Client: The target is a cystatin domain-containing protein from Percomorphaceae.

Target sequence: MLNLSIRTLGSNPRHHGRPMPGSPYDISKNSAAVQQAVLGAAHSFNSQSNDAFLFKPSAVLRAQRQVVRGIRYIVDFQISRTVCPKRNRTSDLDRCHLQPPGRLAQTFRCHLELWLIPWKPGRETLELQCRSHQQGPVLIQNRF

Starting minibinder: MNFSPEQRALLEFFIRHARTYESEEELRDLVRTLLGYKFKFPSDEELERVVDEFMEEIKRELQ

The two are predicted to dock like this:
Amino acid sequence: MLNLSIRTLGSNPRHHGRPMPGSPYDISKNSAAVQQAVLGAAHSFNSQSNDAFLFKPSAVLRAQRQVVRGIRYIVDFQISRTVCPKRNRTSDLDRCHLQPPGRLAQTFRCHLELWLIPWKPGRETLELQCRSHQQGPVLIQNRF
Amino acid sequence: MNFSPEQRALLEFFIRHARTYESEEELRDLVRTLLGYKFKFPSDEELERVVDEFMEEIKRELQ
């Protein structure tokens, strides 16, 4: 059991003997950690997709970080179809423009949970659930 | 400075992910939080000393 503090300035959360896990807190949607997380999720989505085109992140709606037995990122974001064919296999999705409005445009709303455990490398987990009005959820579990 | 195997694993984690943090202050806060969560230190002074050592090593590896 972790002893988080021996000395406090007037309060001691240890009166009941067990530390509470950290709460999620909002972080910048533009942070490098968030941008790398949603980009990794997009690569996972594309690897599982049978679509003719690549998808890329198009908006981050909310991003949170939580310190609980490691670092957990919790991100709500959108992923949208690009003009790049999937056979292109580019790693730089930023050069892929989004499909213009119309029949080929499609956007999914995704919920990403990425849990990084520093003292157990190789045990990172990614849960990705994406949906649109015309499709059910797509669940993806991958390692980076 | 001698790090335990678990401390070394945490250090390597931060080195791998150091470029994903917006500032040195943010990185330091995460280092402090995870060290304090995972390990017992006899005082806040000792925790902060280990945090300082982590930050020095991270900076060295990124140069």
């Amino acid at each position: 059991m972790l002893n988080l503090s021996i000395r406090t300035l007037g309060s001691n959360p240890r009166h009941h003997g067990r530390p509470m896990p950290g709460s999620p807190y909002d972080i910048s949607k533009n942070s490098a950690a968030v941008q790398q997380a949603v980009l990794g999720a997009a690569h996972s989505f594309n690897s599982q997709s049978n679509d003719a085109f690549l998808f890329k992140p198009s908006a981050v709606l909310r991003a949170q970080r939580q310190v609980v037995r490691g670092i957990r990122y919790i991100v709500d974001f959108q992923i949208s179809r690009t003009v790049c064919p999937k056979r292109n296999r580019t790693s730089d999705l930023d050069r892929c423009h989004l499909q213009p409005p119309g029949r080929l445009a499609q956007t999914f709303r995704c919920h990403l949970e990425l849990w990084l455990i520093p003292w157990k490398p190789g045990r990172e987990t990614l849960e990705l659930q994406c949906r649109s009005h015309q499709q059910g959820p797509v669940l993806i579990q991958n390692r980076f | 400075m001698n790090f335990s195997p678990e401390q070394r694993a945490l250090l390597e984690f931060f080195i791998r992910h150091a470029r994903t943090y917006e500032s040195e202050e943010e990185l330091r806060d995460l280092v402090r939080t995870l060290l304090g969560y995972k390990f017992k230190f006899p005082s806040d002074e000792e925790l902060e000393r280990v945090v300082d050592e982590f930050m020095e090593e991270i900076k060295r590896e990124l140069q």

Consultant: Every structure and every shift in binding here is a prediction, not a measurement.

Client: The first variant makes A9I and K38R in the binder, where Ala9 and Lys38 both rest against the target's Trp119. What happens?

Consultant: The modelled interface improves, and this becomes the running best. The pose shifts, with both new residues still on Trp119. Isoleucine may cover the indole ring better than alanine, though neither change is isolated.

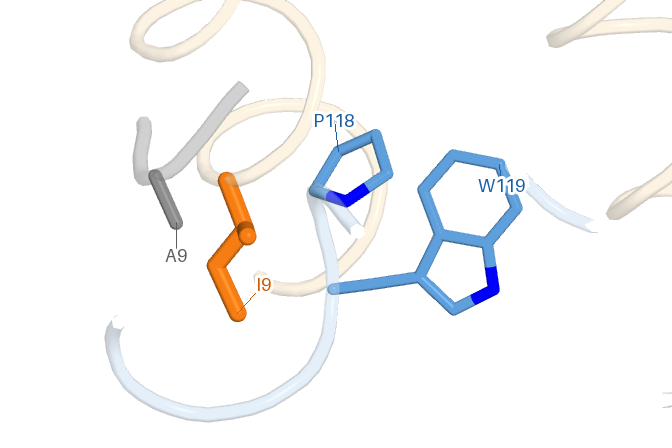
A9I beside target Pro118 and Trp119, with the old side chain gray, the new one orange and target residues blue. Each close-up shows one of several predicted models, with close polar atoms joined by dashes; the text counts only contacts that most of the models share.

Client: What about Y21D with E26D? Binder Tyr21 contacts target Arg65 and Ile71, and Glu26 forms a salt bridge to that arginine.

Consultant: The pair is computed to be unfavorable and is dropped. No reliable pose emerges, so lost ring packing and a shorter reach toward Arg65 are only possible causes.

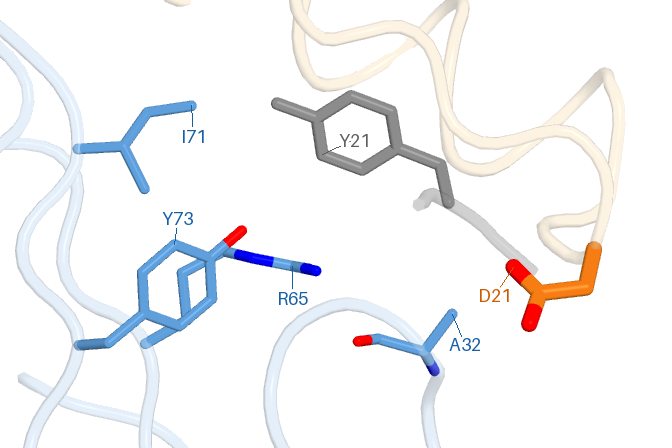
Y21D overlaid on the earlier pose, near target Ala32, Arg65, Ile71 and Tyr73.

Client: And I9A with T20Q? In the binder's first helix, Ile9 meets target Trp119, while Thr20 meets target Ala32 and Ala33.

Consultant: The modelled interface deteriorates, so neither stays. In a shifted pose, Gln20 touches both alanines and hydrogen bonds to target Gln36, with a backbone bond to Ala33. Shrinking residue 9 may outweigh those gains.

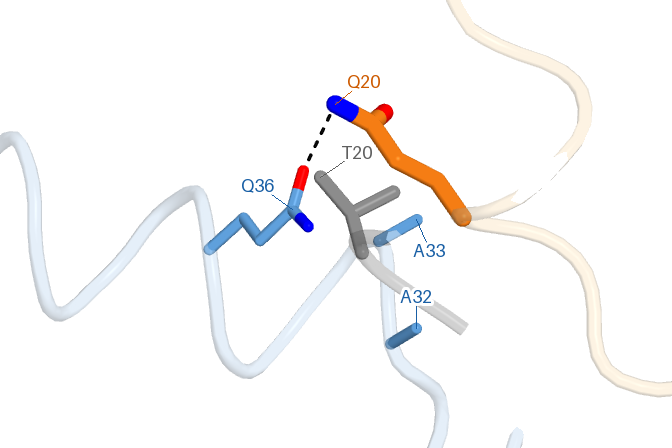
T20Q beside target Ala32, Ala33 and Gln36.

Client: How do L30K and F39R fare? Leu30, in the second helix, lies against target Arg65; loop residue Phe39 has no steady contact.

Consultant: They are computed to be strongly unfavorable and are discarded. The binder's placement is uncertain, but lysine beside Arg65 could cause repulsion.

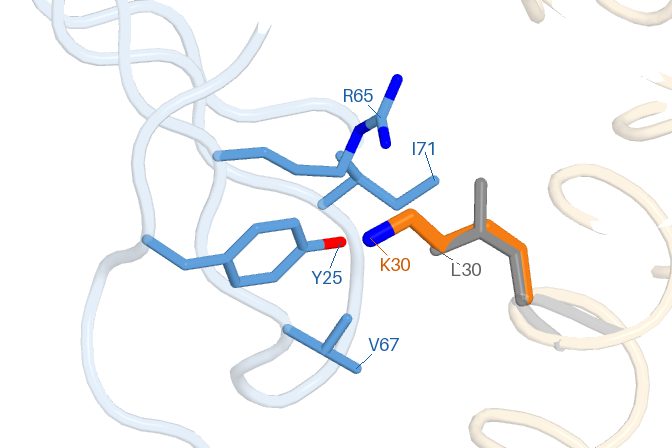
L30K overlaid on the earlier pose, near target Tyr25, Arg65, Val67 and Ile71.

Client: What of E22Y and G36W? Glu22 contacts target Ser31, and Gly36 grazes target Arg18 and Pro19.

Consultant: The modelled interface deteriorates, and the running best stands. The binder shifts, with Trp36 against target Arg18 and Met20 but Tyr22 lacking a steady partner. The new packing perhaps fails to repay the lost loop contact.

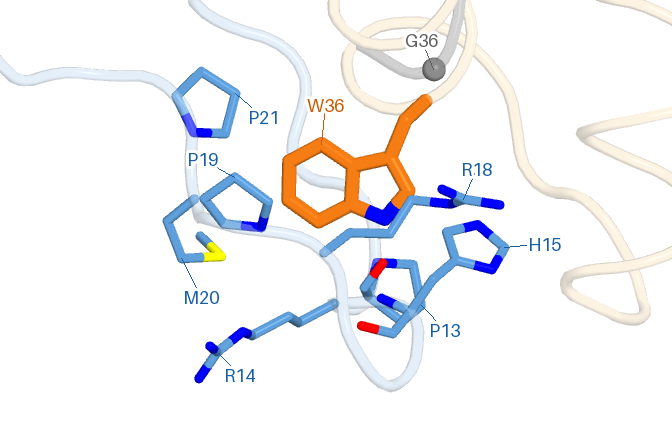
G36W near target Arg18, Pro19 and Met20.

Client: Suppose Y21R replaces the ring touching target Arg65 and Ile71, while F41Y alters a loop residue without stable contact?

Consultant: The modelled interface deteriorates sharply, and both are left behind. There is no dependable pose, though a positive charge probably suits the surroundings of Arg65 poorly.

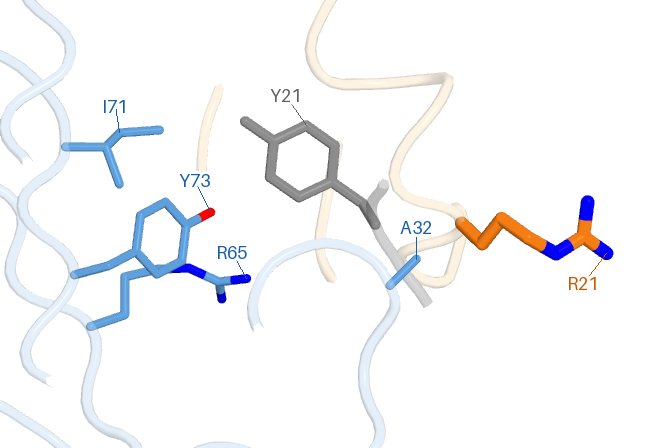
Y21R overlaid on the earlier pose, near target Arg65, Ile71 and Tyr73.

Client: And F13Y with S43N? Phe13 nestles against target Ile71, Leu116 and Pro118; loop residue Ser43 has no regular partner.

Consultant: This is computed to be highly unfavorable and is not kept. With no trustworthy pose, I can only suspect a cost for burying a hydroxyl in that hydrophobic patch.

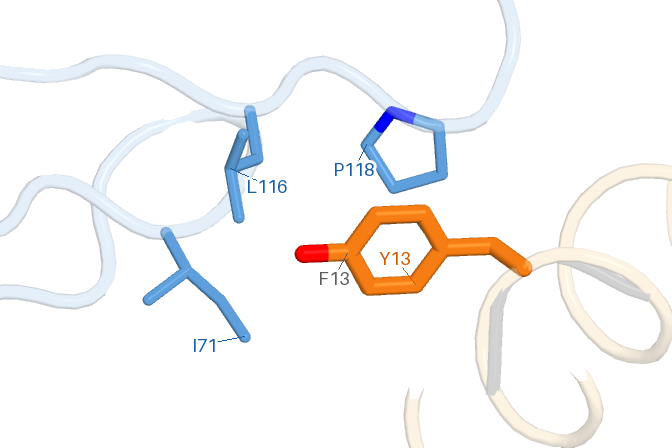
F13Y overlaid on the earlier pose, near target Ile71, Leu116 and Pro118.

Client: What about T20L and R38K? Thr20 touches target Ala32 and Ala33, and Arg38 touches target Trp119.

Consultant: The modelled interface is about as good as before, so the running best stays. Leu20 meets target Ala33 and Gln36, Lys38 keeps Trp119, and binder Tyr21 leaves target Arg65 as the pose shifts. Gains and losses may cancel.

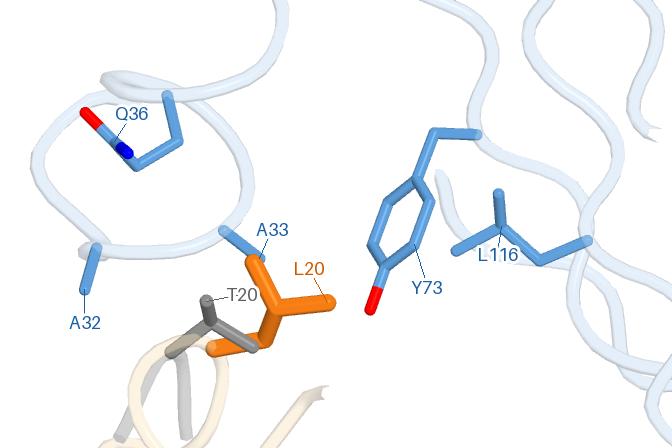
T20L near target Ala32, Ala33 and Gln36, with the old binder overlaid on the new pose.

Client: Now F13Y comes with F41Y, changing the ring on target Ile71, Leu116 and Pro118, and another without steady contact.

Consultant: The combination is computed to be unfavorable and is dropped. The pose shifts and Tyr13 loses Leu116. Binder Ile9 gains target Pro121, but binder Leu10 loses target Trp119. The hydroxyl again seems a poor fit, though it never appears alone.

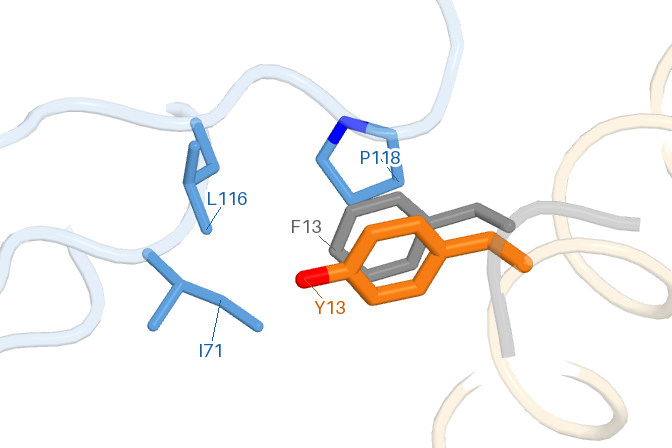
F13Y beside target Ile71, Leu116 and Pro118.

Client: What if Y21R accompanies R38K? Tyr21 lies on target Arg65 and Ile71, and Arg38 on target Trp119.

Consultant: The modelled interface deteriorates, so neither is adopted. Lys38 keeps Trp119 in a shifted pose, but Arg21 only brushes target Ala32, and binder Thr20 loses target Ala33. Since R38K also appears in a neutral variant, losing the ring is the likelier cause.

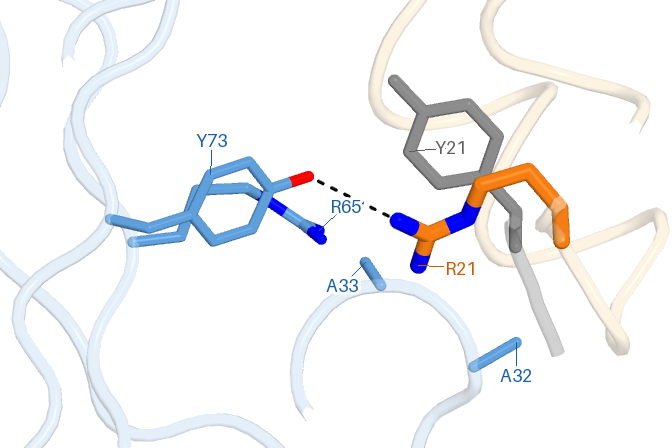
Y21R near target Ala32, Ala33 and Arg65, with the old binder overlaid on the new pose.

Client: And Y21F with T33I? Tyr21 has those same partners, and Thr33, in the second helix, touches target Val67.

Consultant: The modelled interface improves, and both enter the running best. The pose shifts, with Phe21 retaining Arg65 and Ile71, and Ile33 reaching target Pro21 as well as Val67. Each change removes a hydroxyl, which plausibly suits these largely nonpolar strand residues, but the credit cannot be divided.

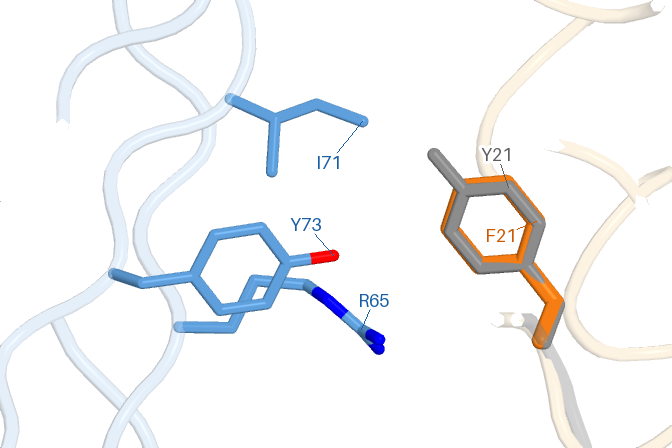
Y21F near target Arg65, Ile71 and Tyr73, with the old binder overlaid on the new pose.

Client: How about F13V and T20I? Phe13 covers target Ile71, Leu116 and Pro118; Thr20 touches target Ala33, with a hydrogen bond between their backbones.

Consultant: They are computed to be very unfavorable and are discarded. No convincing pose results, but valine may be too short to span the patch under Phe13.

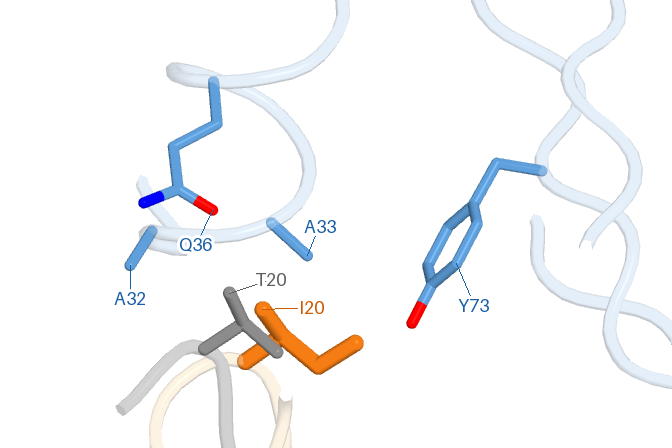
T20I near target Ala32, Ala33, Gln36 and Tyr73.

Client: What follows from E22H and I33F? Glu22 meets target Ser31, and Ile33 meets target Pro21 and Val67.

Consultant: The modelled interface deteriorates greatly, leaving the running best in place. Without a reliable pose, contacts cannot explain it, although phenylalanine might crowd Val67.

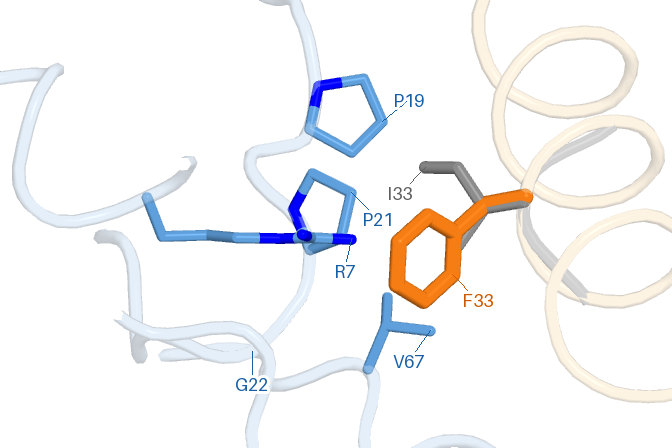
I33F overlaid on the earlier pose, near target Pro19, Pro21 and Val67.

Client: E26K and L30I alter two partners of target Arg65: the salt-bridging Glu26 and the adjacent Leu30. What is the effect?

Consultant: It is computed to be roughly neutral, and neither is carried forward. Lys26 only skims target Tyr25 and Arg65, while Ile30 contacts target Arg65, Val67 and Ile71. Binder Glu22 leaves target Ser31 and takes over the salt bridge, which may cushion the charge reversal.

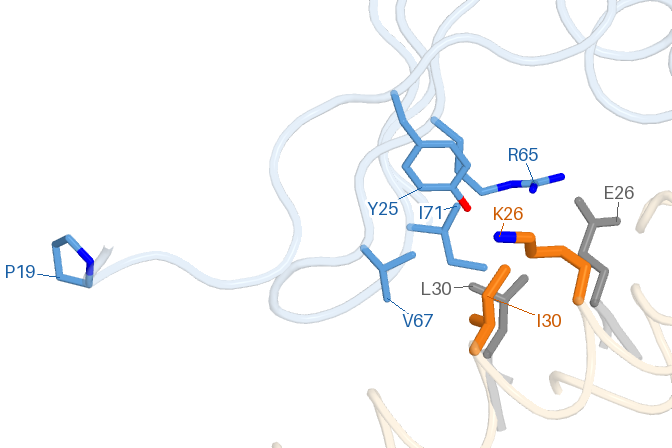
L30I and E26K near target Tyr25, Arg65, Val67 and Ile71.

Client: And I9L with R38I, where both old residues lean on target Trp119?

Consultant: The modelled interface deteriorates badly, so both are dropped. Ile38 still touches Trp119 in a shifted pose, but Leu9 only grazes it and target Pro118, and binder Leu10 loses the tryptophan. Side-chain shape seems to matter here beyond hydrophobicity.

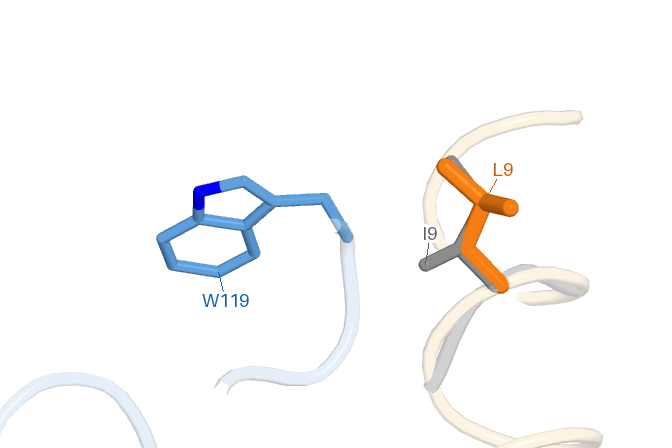
I9L beside target Trp119, with the old binder overlaid on the new pose.

Client: What about T20H and L30Y? Thr20 touches target Ala33 and bonds to its backbone, while Leu30 rests on target Arg65.

Consultant: This variant is computed to be strongly unfavorable and is set aside. Its placement is unresolved; either ring might be too bulky for its site.

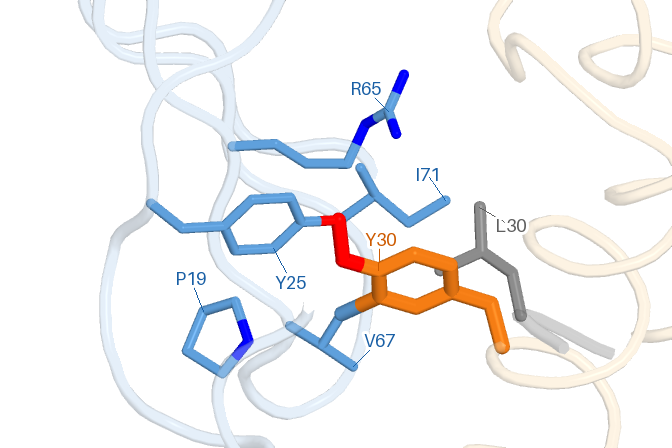
L30Y near target Tyr25, Arg65, Val67 and Ile71.

Client: How do Y37D and E61R fare? Tyr37 lies against target Arg69, and Glu61, in the third helix, has no steady contact.

Consultant: They are computed to be favorable and join the running best. Asp37 makes only glancing contact with Arg69, and Arg61 has no stable partner, so packing does not explain the gain. Attraction between aspartate and Arg69 is one possibility.

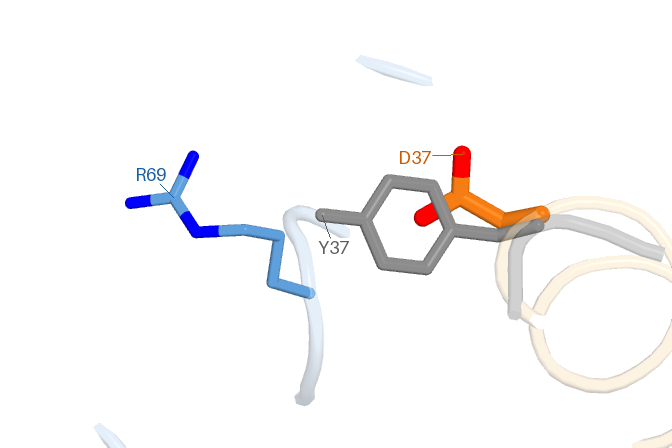
Y37D beside target Arg69.

Client: And T20G with E46D? Thr20 sits on target Ala33, while third-helix Glu46 has no lasting contact.

Consultant: The modelled interface deteriorates steeply, and neither stays. The Gly20 backbone hydrogen bonds to target Arg65, binder Glu22 bonds to the backbone of target Ser28, and Asp46 remains unengaged. Glycine probably sacrifices packing and may loosen the helix.

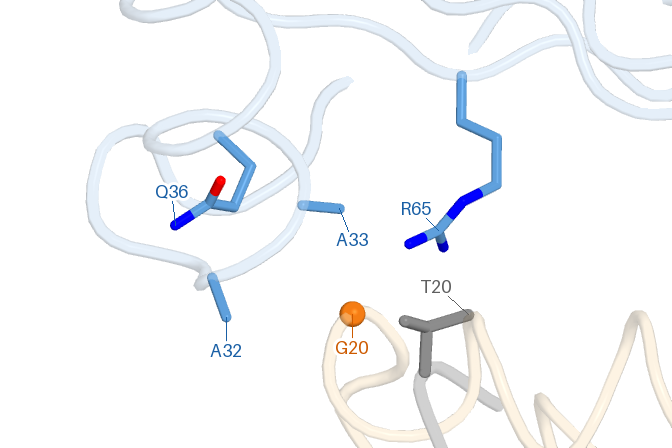
T20G near target Ala32, Ala33, Gln36 and Arg65.

Client: What of R8E with T20D? First-helix Arg8 has no steady partner, and Thr20 again starts on target Ala33.

Consultant: The pair is computed to be highly unfavorable and is dropped. Glu8 finds no partner, while Asp20 keeps Ala33 and makes a backbone hydrogen bond to target Arg65. As the pose shifts, binder Leu30 gains target Val67 and binder Leu34 gains target Arg69, but binder Glu22 loses target Ser31. A charge beside Ala33 may be costly to shield from water.

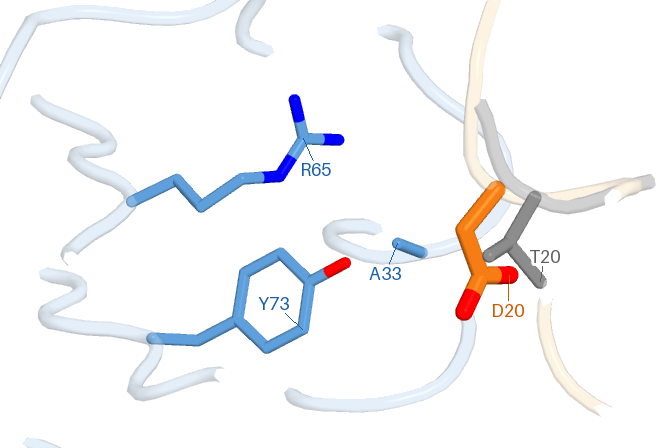
T20D near target Ala33, Arg65 and Tyr73, with the old binder overlaid on the new pose.

Client: Which design is best overall?

Consultant: The one carrying A9I, Y21F, T33I, Y37D, K38R and E61R. Its modelled interface improves greatly on the start and is predicted with confidence.

Final sequence: MNFSPEQRILLEFFIRHARTFESEEELRDLVRILLGDRFKFPSDEELERVVDEFMEEIKRRLQ

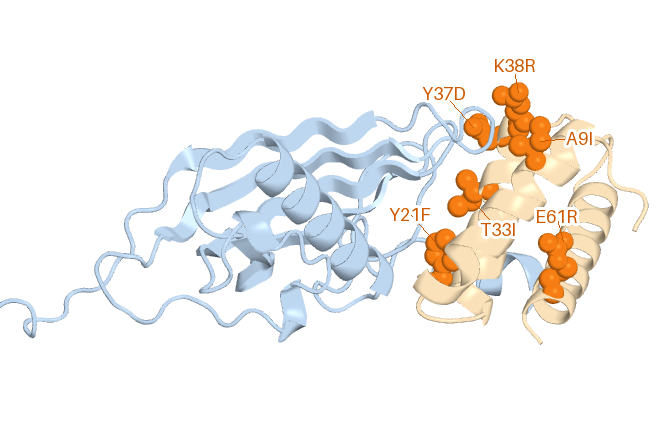
The final complex, with the target pale blue, the binder pale orange and side chains that differ from the start as orange spheres.

Client: So what does this target want from a binder?

Consultant: The predictions favor well-fitted nonpolar packing. Binder Ile9, Leu10, Arg38 and Phe39 gather around target Trp119, and binder Phe13 spans target Ile71, Leu116 and Pro118. Along the target's strands, binder Phe21 covers Ile71, while binder Ile33 and Leu34 cover Val67.

They also favor an aliphatic residue at binder position 30 with a nearby glutamate for target Arg65, and an uncharged side chain such as threonine or leucine at position 20 against target Ala33. Aspartate at position 37 may suit target Arg69.

They disfavor charge at position 21, glycine or aspartate at 20, tyrosine or valine at 13, lysine or tyrosine at 30, phenylalanine at 33, and I9L with R38I. Because the changes come in pairs, each single-position preference remains an inference.